# Fitting a minibinder to a PqqD family protein

How does a small protein hold on to a surface that is both greasy and acidic? That was the problem posed by our target, a PqqD family protein from Xanthomonadaceae. Its site spanned strands and helices, with hydrophobic side chains that favor burial lying among carboxylates that need water or a polar partner.

The target sequence was: MTVTTQSVTLASKVVASDDVLMQAVGDEVVLLDLASERYFGLDPVGTRIWELLPEREDLAAIHLALCDEFAAEPSRIEQDLLSLVQTLSEAGLVKVA

The starting binder, 63 residues long, was: QKYSKKDEKKFRAYLYEFDYKGLLSKEFIKDIKELKKIGKKDKKVKKEFKKEFKKVAKKLKKQ

Structure prediction before any mutation:
Amino acid sequence: MTVTTQSVTLASKVVASDDVLMQAVGDEVVLLDLASERYFGLDPVGTRIWELLPEREDLAAIHLALCDEFAAEPSRIEQDLLSLVQTLSEAGLVKVA
Amino acid sequence: QKYSKKDEKKFRAYLYEFDYKGLLSKEFIKDIKELKKIGKKDKKVKKEFKKEFKKVAKKLKKQ
């Protein structure tokens, strides 16, 4: 039985896992996790979040950048950002500190 | 700008997994893993990997 206690917040710092390779296709990306040999895709919004990971210190900074780029409500952007990072972490595609 | 207010319902960042394995050969993946582990980059292997991965990525997105 696996119990996750990890909680992703705006204070979290997130980087791509070392074994994840990315290839852009249009405005989306395909990710290959060499460790698991699994292939993933991100939609255009998810791709933008992925691109911001190495450029910003934490998710709060990424959230601010997304609010500047998108017209959606800040609370919706926060909800989707945190949800995506949680999913990426569970899939082993990112490391959360 | 890519998105506007009327795209608010479409602001949804999501991850999906392709249910398709073996797209790149196991030997090719093993070679890339080993090169990354020892920190060396073989220019030929890196170039070939990028080429094949790009073809696979395009194929996956077309579905």
């Amino acid at each position: 039985m696996t119990v996750t206690t990890q909680s992703v917040t705006l204070a979290s710092k997130v980087v791509a896992s070392d074994d994840v390779l990315m290839q852009a296709v249009g405005d989306e990306v395909v990710l290959l996790d060499l460790a698991s040999e699994r292939y993933f895709g991100l939609d255009p919004v998810g791709t933008r979040i992925w691109e911001l990971l190495p450029e910003r210190e934490d998710l709060a900074a990424i959230h601010l950048a997304l609010c500047d780029e998108f017209a959606a409500e800040p609370s919706r952007i926060e909800q989707d950002l945190l949800s995506l990072v949680q999913t990426l972490s569970e899939a082993g595609l990112v490391k959360v500190a | 700008q890519k998105y506007s207010k009327k795209d608010e319902k479409k602001f949804r960042a999501y991850l999906y997994e392709f249910d398709y394995k073996g797209l790149l050969s196991k030997e090719f993946i093993k070679d890339i893993k080993e090169l990354k582990k020892i920190g060396k980059k073989d220019k030929k292997v890196k170039k070939e990997f990028k080429k094949e991965f790009k073809k696979v990525a395009k194929k996956l997105k077309k579905q």

Every structure here was computed, and every effect on binding came from a calculated score of the interface, with nothing measured.

In the starting model, binder residues Tyr14 to Phe18 paired backbone to backbone with the target's Asp43, Gly41 and Tyr39. The binder's Phe11 reached toward the target's helices, while its own two helices lay across the target's strands. Each variant was compared with its parent, the best design up to that point.

## 1. Tyr16Phe/Glu17Thr/Lys36His

This variant was predicted to bind more weakly than the parent. The binder's Tyr16 had hydrogen-bonded to target Glu28, Glu17 had formed a salt bridge with target Arg38, and Lys36 had bonded to the backbone of target Asp18. The variant could not be placed reliably on the target, so no single change could be blamed.

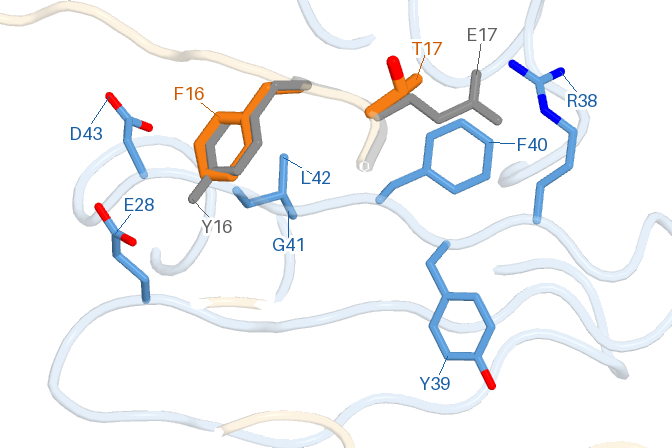
Tyr16Phe/Glu17Thr near target Glu28, Arg38 and Gly41, with old side chains in gray, new ones in orange and target residues in blue. These views use one predicted model apiece and draw its polar contacts as dashes; the description keeps to bonds found in a majority of the models.

## 2. Tyr14Glu

Tyr14Glu left the prediction about level, and the parent stayed. The glutamate put a like charge beside target Asp43 and gave up the ring's packing there, but the backbone hydrogen bonds survived. That suggested this loop position worked mainly through its backbone.

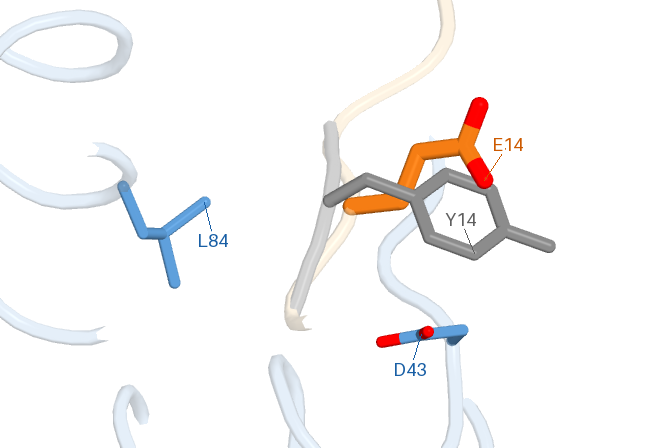
Tyr14Glu beside target Asp43 and Leu84.

## 3. Tyr16Thr/Glu17Asp/Leu24Trp/Ile32Lys

Here the modelled interaction got much weaker. The changes shortened two strand side chains that had reached target Glu28 and Arg38. In the binder's first helix, they added bulk near target Tyr39 and charge near target Leu34. Any of these might have contributed, but there was no dependable bound structure to inspect.

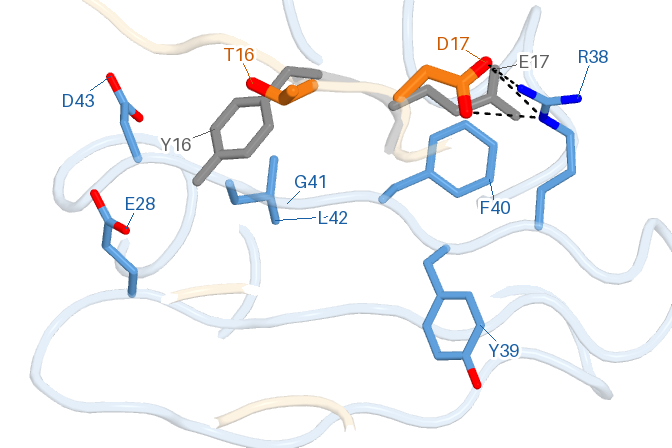
Tyr16Thr/Glu17Asp with target Glu28 and Arg38 through Asp43.

## 4. Arg12Met/Ala13Leu/Lys36Gly/Lys54His

This combination came out far behind in the prediction. Binder Ala13 had nestled against target Val45 and Leu84, where leucine may have fitted poorly. Glycine at binder position 36 removed a side chain touching target Leu34 and may have loosened its helix. Both ideas remained guesses, because the variant's placement was uncertain.

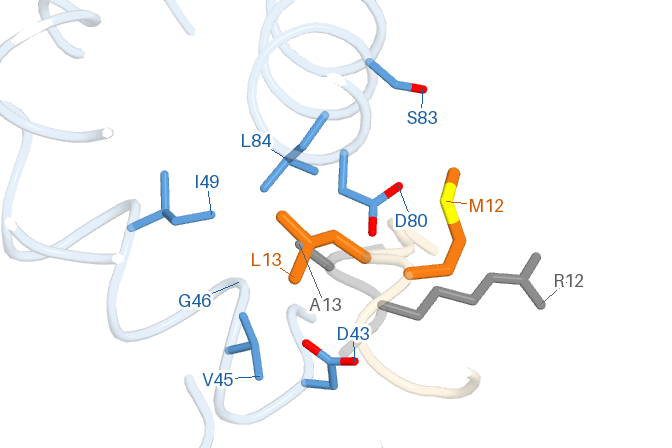
Arg12Met/Ala13Leu near target Val45, Ile49, Asp80 and Leu84.

## 5. Tyr14Lys

By the score, Tyr14Lys was about even with the parent, which was retained. Lysine kept both the backbone bonds and the packing with target Asp43. Neither charge had made much difference next to this aspartate, which strengthened the case that the backbone mattered most.

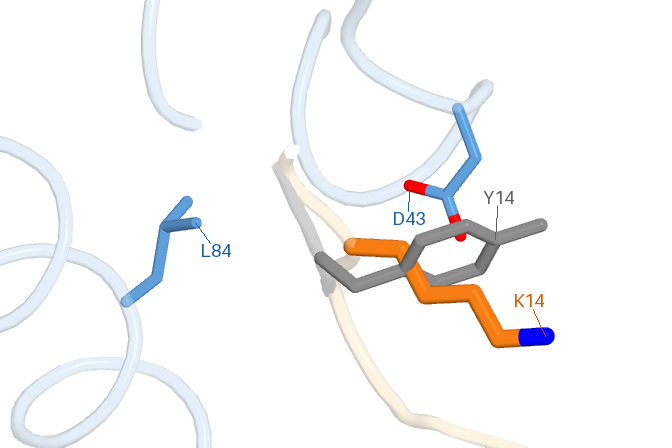
Tyr14Lys beside target Asp43 and Leu84.

## 6. Tyr14Trp/Lys33Ile/Ala57Ile

Together, these changes were expected to hurt binding. Isoleucine could not reproduce the salt bridge from binder Lys33 to target Glu37. In the second helix, it also needed more room than Ala57 had occupied against target Gln23 and Val30. With no trustworthy model of the complex, the cause stayed open, as did the tryptophan's part in it.

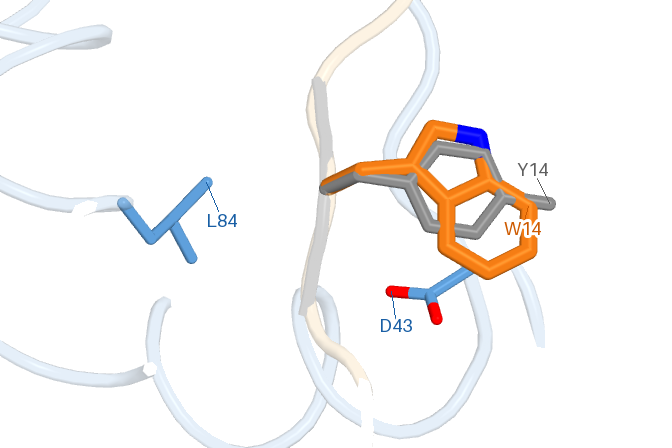
Tyr14Trp beside target Asp43 and Leu84.

## 7. Ala13Lys

Predicted binding hardly moved with Ala13Lys, and the change was set aside. This loop residue exchanged its nonpolar contact with target Val45 and Leu84 for a salt bridge to target Asp80. The gain and the loss plausibly cancelled.

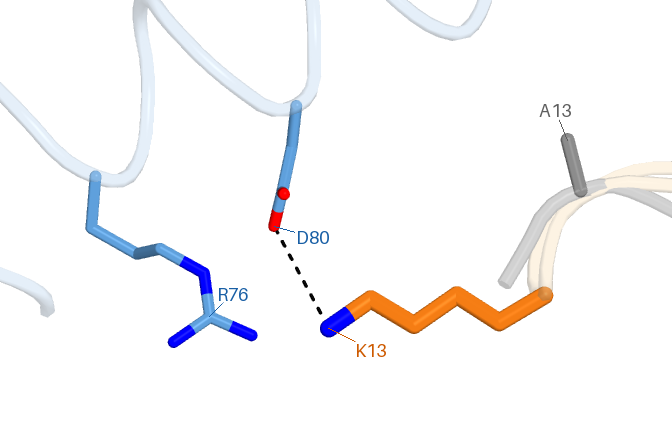
Ala13Lys near target Arg76 and Asp80, with the old binder laid onto the new pose.

## 8. Phe49Lys

Phe49Lys roughly tied with the parent in the prediction and was not kept. From the binder's second helix, the phenylalanine had rested on target Leu21 and Leu32, whereas lysine found no lasting partner. Binder Ile29 gained contact with target Leu34, so the ring was apparently either dispensable or compensated for.

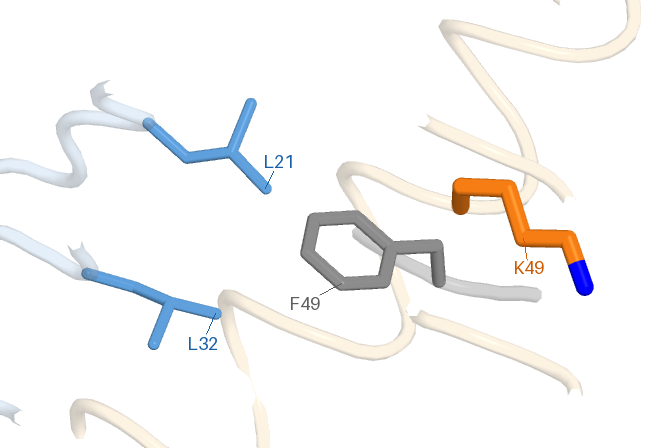
Phe49Lys with target Leu21 and Leu32.

## 9. Tyr3Met/Phe18Asn/Leu23Met

This variant was inferior by the score. Binder Phe18 had lain against target Val30, Tyr39, Phe40 and Gly41, a largely nonpolar patch that a small polar asparagine would cover poorly. That made it a reasonable suspect, but binder Leu23 had also touched target Tyr39, and no reliable structure emerged.

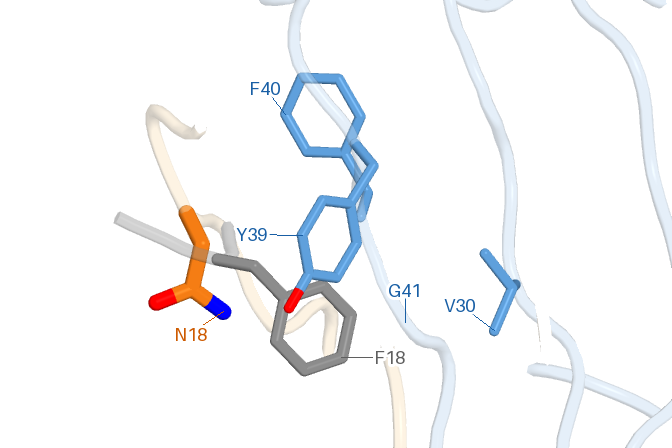
Phe18Asn among target Val30, Tyr39, Phe40 and Gly41.

## 10. Glu8Leu/Phe11Leu/Tyr16His/Ala57Asn

The modelled interaction weakened with this set. The ring of binder Phe11 had sat among target Val45, Phe70 and Ile77, and leucine may have filled that space less well. However, the other changes also altered interface residues, and the complex was too uncertain to separate their effects.

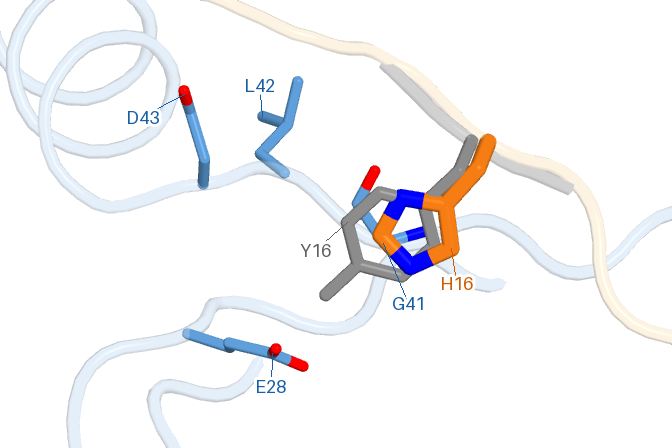
Tyr16His near target Glu28, Gly41 and Leu42.

## 11. Lys26Arg

Lys26Arg was expected neither to help nor to hurt, so the parent stood. In the first helix, lysine had only grazed target Glu37, while arginine formed a salt bridge with it. Such pairs often gain little over contact with water, which may explain the tie.

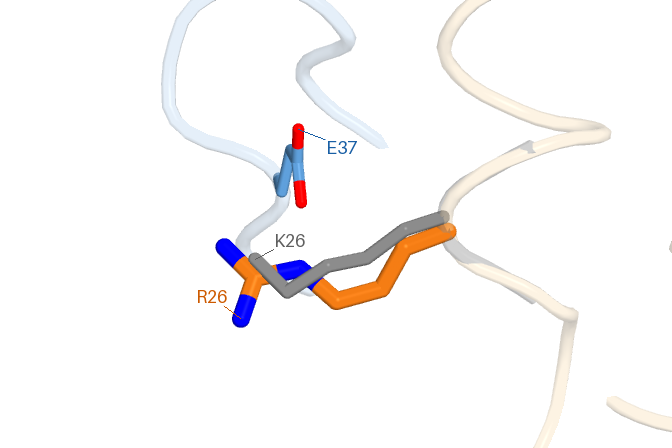
Lys26Arg beside target Glu37.

## 12. Ser4Tyr/Tyr14Asn/Tyr16Phe

This variant was predicted to bind about as tightly as the parent and was not carried forward. Binder position 4 had no stable partner before or after, and Asn14 preserved the backbone bonds to target Asp43. Binder Phe16 lost the hydrogen bond to target Glu28 but still paired with target Gly41 and touched Leu42. The missing hydroxyl alone therefore seemed unlikely to explain variant 1.

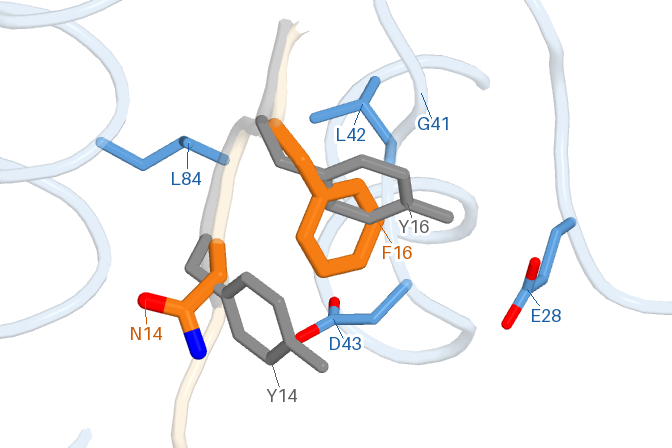
Tyr14Asn/Tyr16Phe with target Glu28, Gly41, Leu42 and Asp43.

## 13. Ser4Tyr/Ala13Pro/Tyr20Ala

This set came out far ahead in the prediction and became the parent. Binder Pro13 kept alanine's contacts with target Val45 and Leu84 and extended them to Ile49 and Asp80. Proline adds a compact nonpolar ring and restricts the backbone, so it may have both filled the space and steadied the loop.

Meanwhile, binder Ala20 settled against target Tyr39, which the larger tyrosine had only brushed, and Phe11 reached target Leu66. Binder Tyr4 made no persistent contact. The contacts pointed toward positions 13 and 20, but neither was tested alone with these substitutions.

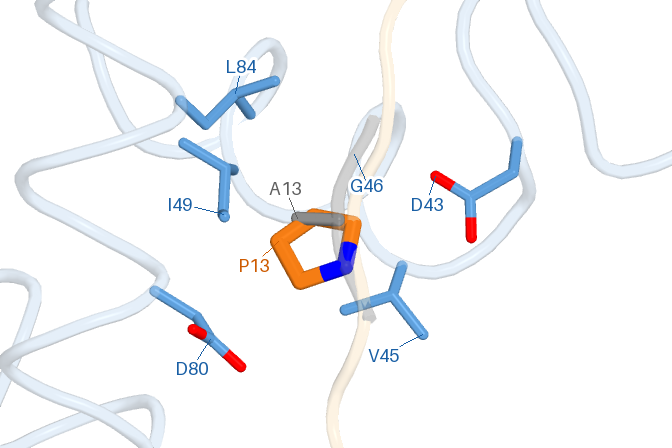
Ala13Pro among target Val45, Ile49, Asp80 and Leu84.

## 14. Leu24Glu

With Leu24Glu, the design was predicted to bind more tightly, and it became the parent. Leucine in the first helix had leaned on target Tyr39. Glutamate kept that contact and added a hydrogen bond to the same residue. A tyrosine offers both a ring and a hydroxyl, so a short carbon chain ending in an acceptor plausibly suited it.

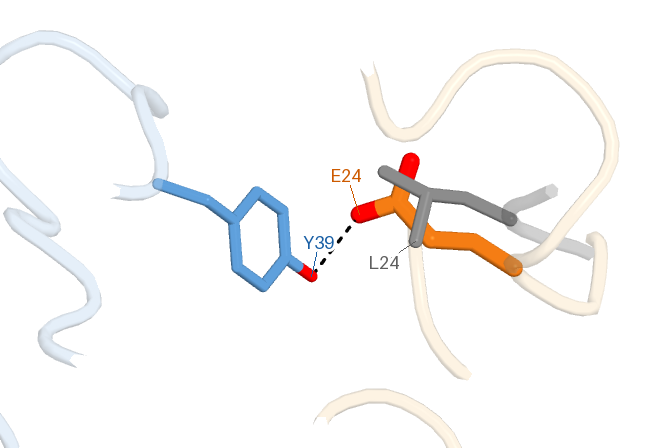
Leu24Glu beside target Tyr39.

## 15. Gln1Ser/Arg12Pro/Ser25Ala/Val56Ile

This variant was superior by the score, and all four changes were carried forward. Binder Pro12 packed against target Asp80, which arginine had scarcely reached, and neighboring Phe11 gained a backbone hydrogen bond to target Arg76. Consecutive prolines may have held the loop in a useful shape.

Binder Ala25 made packing contact and a backbone hydrogen bond with target Tyr39, while Glu24 lost its own contacts there. Binder Ile56 touched that tyrosine as valine had, and Ser1 had no stable partner. The gain could be credited only to the set.

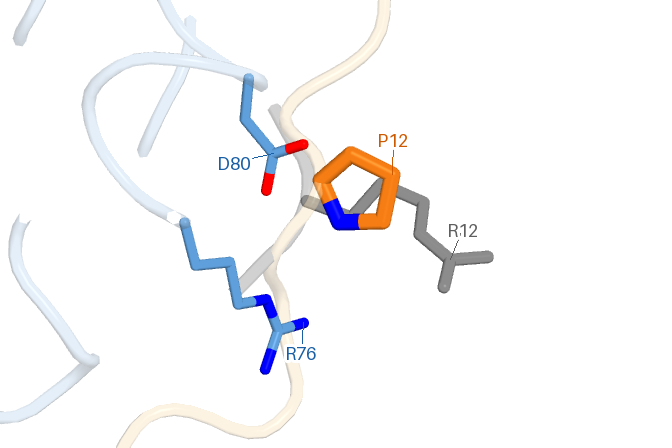
Arg12Pro near target Arg76 and Asp80.

## 16. Tyr16His/Ile29Asp/Lys54Gln/Ala57Phe

This design was predicted to bind far more weakly than its parent. Binder Ile29 had packed against target Leu32, Glu37 and Tyr39, and aspartate held none of them. Binder Ala25 also lost its hold on that tyrosine. In the strand, His16 retained only its backbone pairing with target Gly41, while in the second helix Phe57 traded target Gln23 for Val25. An acid placed near a leucine and a glutamate was a plausible cause, though not an isolated one.

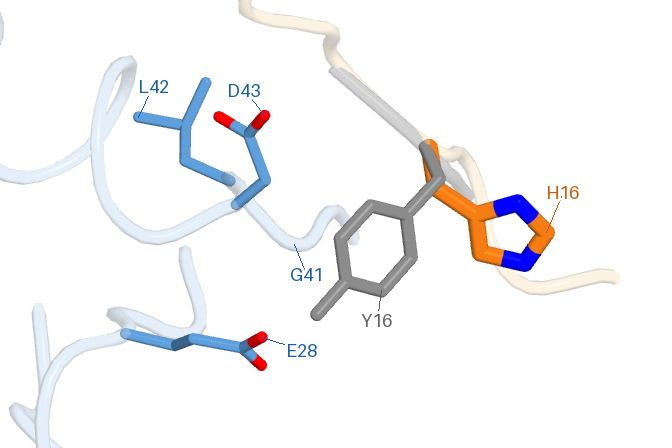
Tyr16His with target Glu28, Gly41, Leu42 and Asp43.

## 17. Tyr16Arg

The modelled interaction was essentially unchanged by Tyr16Arg, and tyrosine was retained. Arginine lost the contacts with target Glu28 and Leu42 but still paired with and packed against target Gly41. Like phenylalanine earlier, it suggested that covering this glycine mattered more than bonding to the glutamate.

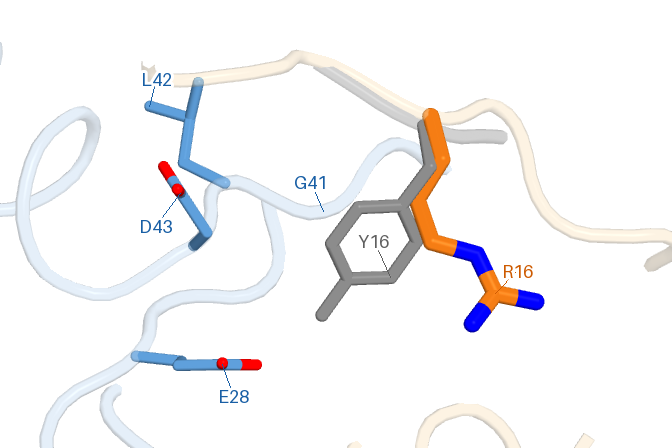
Tyr16Arg near target Glu28, Gly41 and Leu42.

## 18. Lys5Leu/Pro12Ile/Tyr14Asp/Ile29Asn

These changes were expected to hurt binding greatly. Binder Leu5 lost lysine's hydrogen bonds to the backbone of target Cys67 and Phe70, and Ile12 no longer rested on target Asp80. Binder Asp14 kept its backbone bonds. In the first helix, Asn29 merely skimmed target Tyr39, and Ala25 again let go of it. That echoed variant 16, although the losses in the loop could have mattered as much.

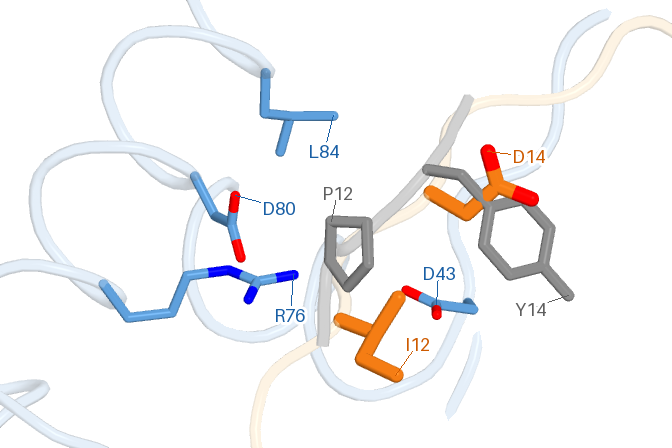
Pro12Ile/Tyr14Asp near target Asp43, Arg76, Asp80 and Leu84.

## What the predictions favored

The best design was variant 15, predicted to bind far more tightly than the start. It carried Gln1Ser/Ser4Tyr/Arg12Pro/Ala13Pro/Tyr20Ala/Leu24Glu/Ser25Ala/Val56Ile, and its interface was modelled with confidence.

Its sequence was: SKYYKKDEKKFPPYLYEFDAKGLEAKEFIKDIKELKKIGKKDKKVKKEFKKEFKKIAKKLKKQ

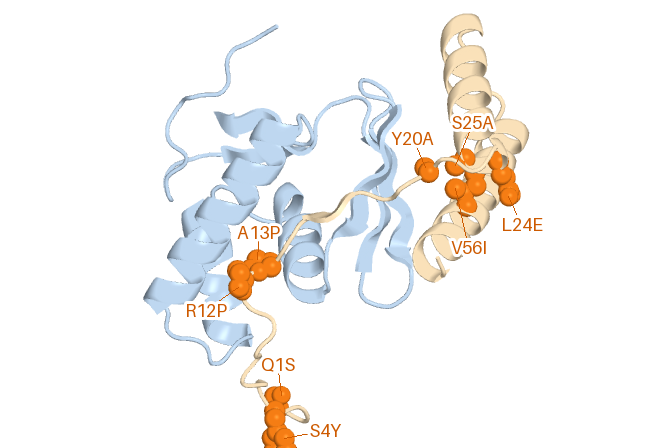
The final complex, with the target in pale blue, the binder in pale orange and side chains that differ from the start as orange spheres.

The predictions favored a binder whose residues 14 to 18 paired with the target's backbone between Tyr39 and Asp43. Binder position 14 accepted either charge, and position 16 accepted tyrosine, phenylalanine or arginine, all of which covered target Gly41. Binder Leu15, never varied, and Phe18 supplied hydrophobic packing, while Glu17 met target Arg38.

Toward the target's helices, the favored loop had an aromatic Phe11 followed by two prolines, with Lys5 donating hydrogen bonds to the target's backbone. Around target Tyr39, the favored binder had small side chains at 20 and 25 and nonpolar ones at 29, 53, 56 and 60. Glutamate at binder position 24 was the only change predicted to help on its own, although its contact did not last.

Added salt bridges to target Asp80 or Glu37 brought no net predicted gain. The changes to avoid, judged only from combinations, were polar residues at binder position 29, removal of the rings at 11 and 18, and loss of the charged side chains at 5, 17 and 33. Overall, the predictions favored an intact backbone pairing with close nonpolar packing on both sides of it.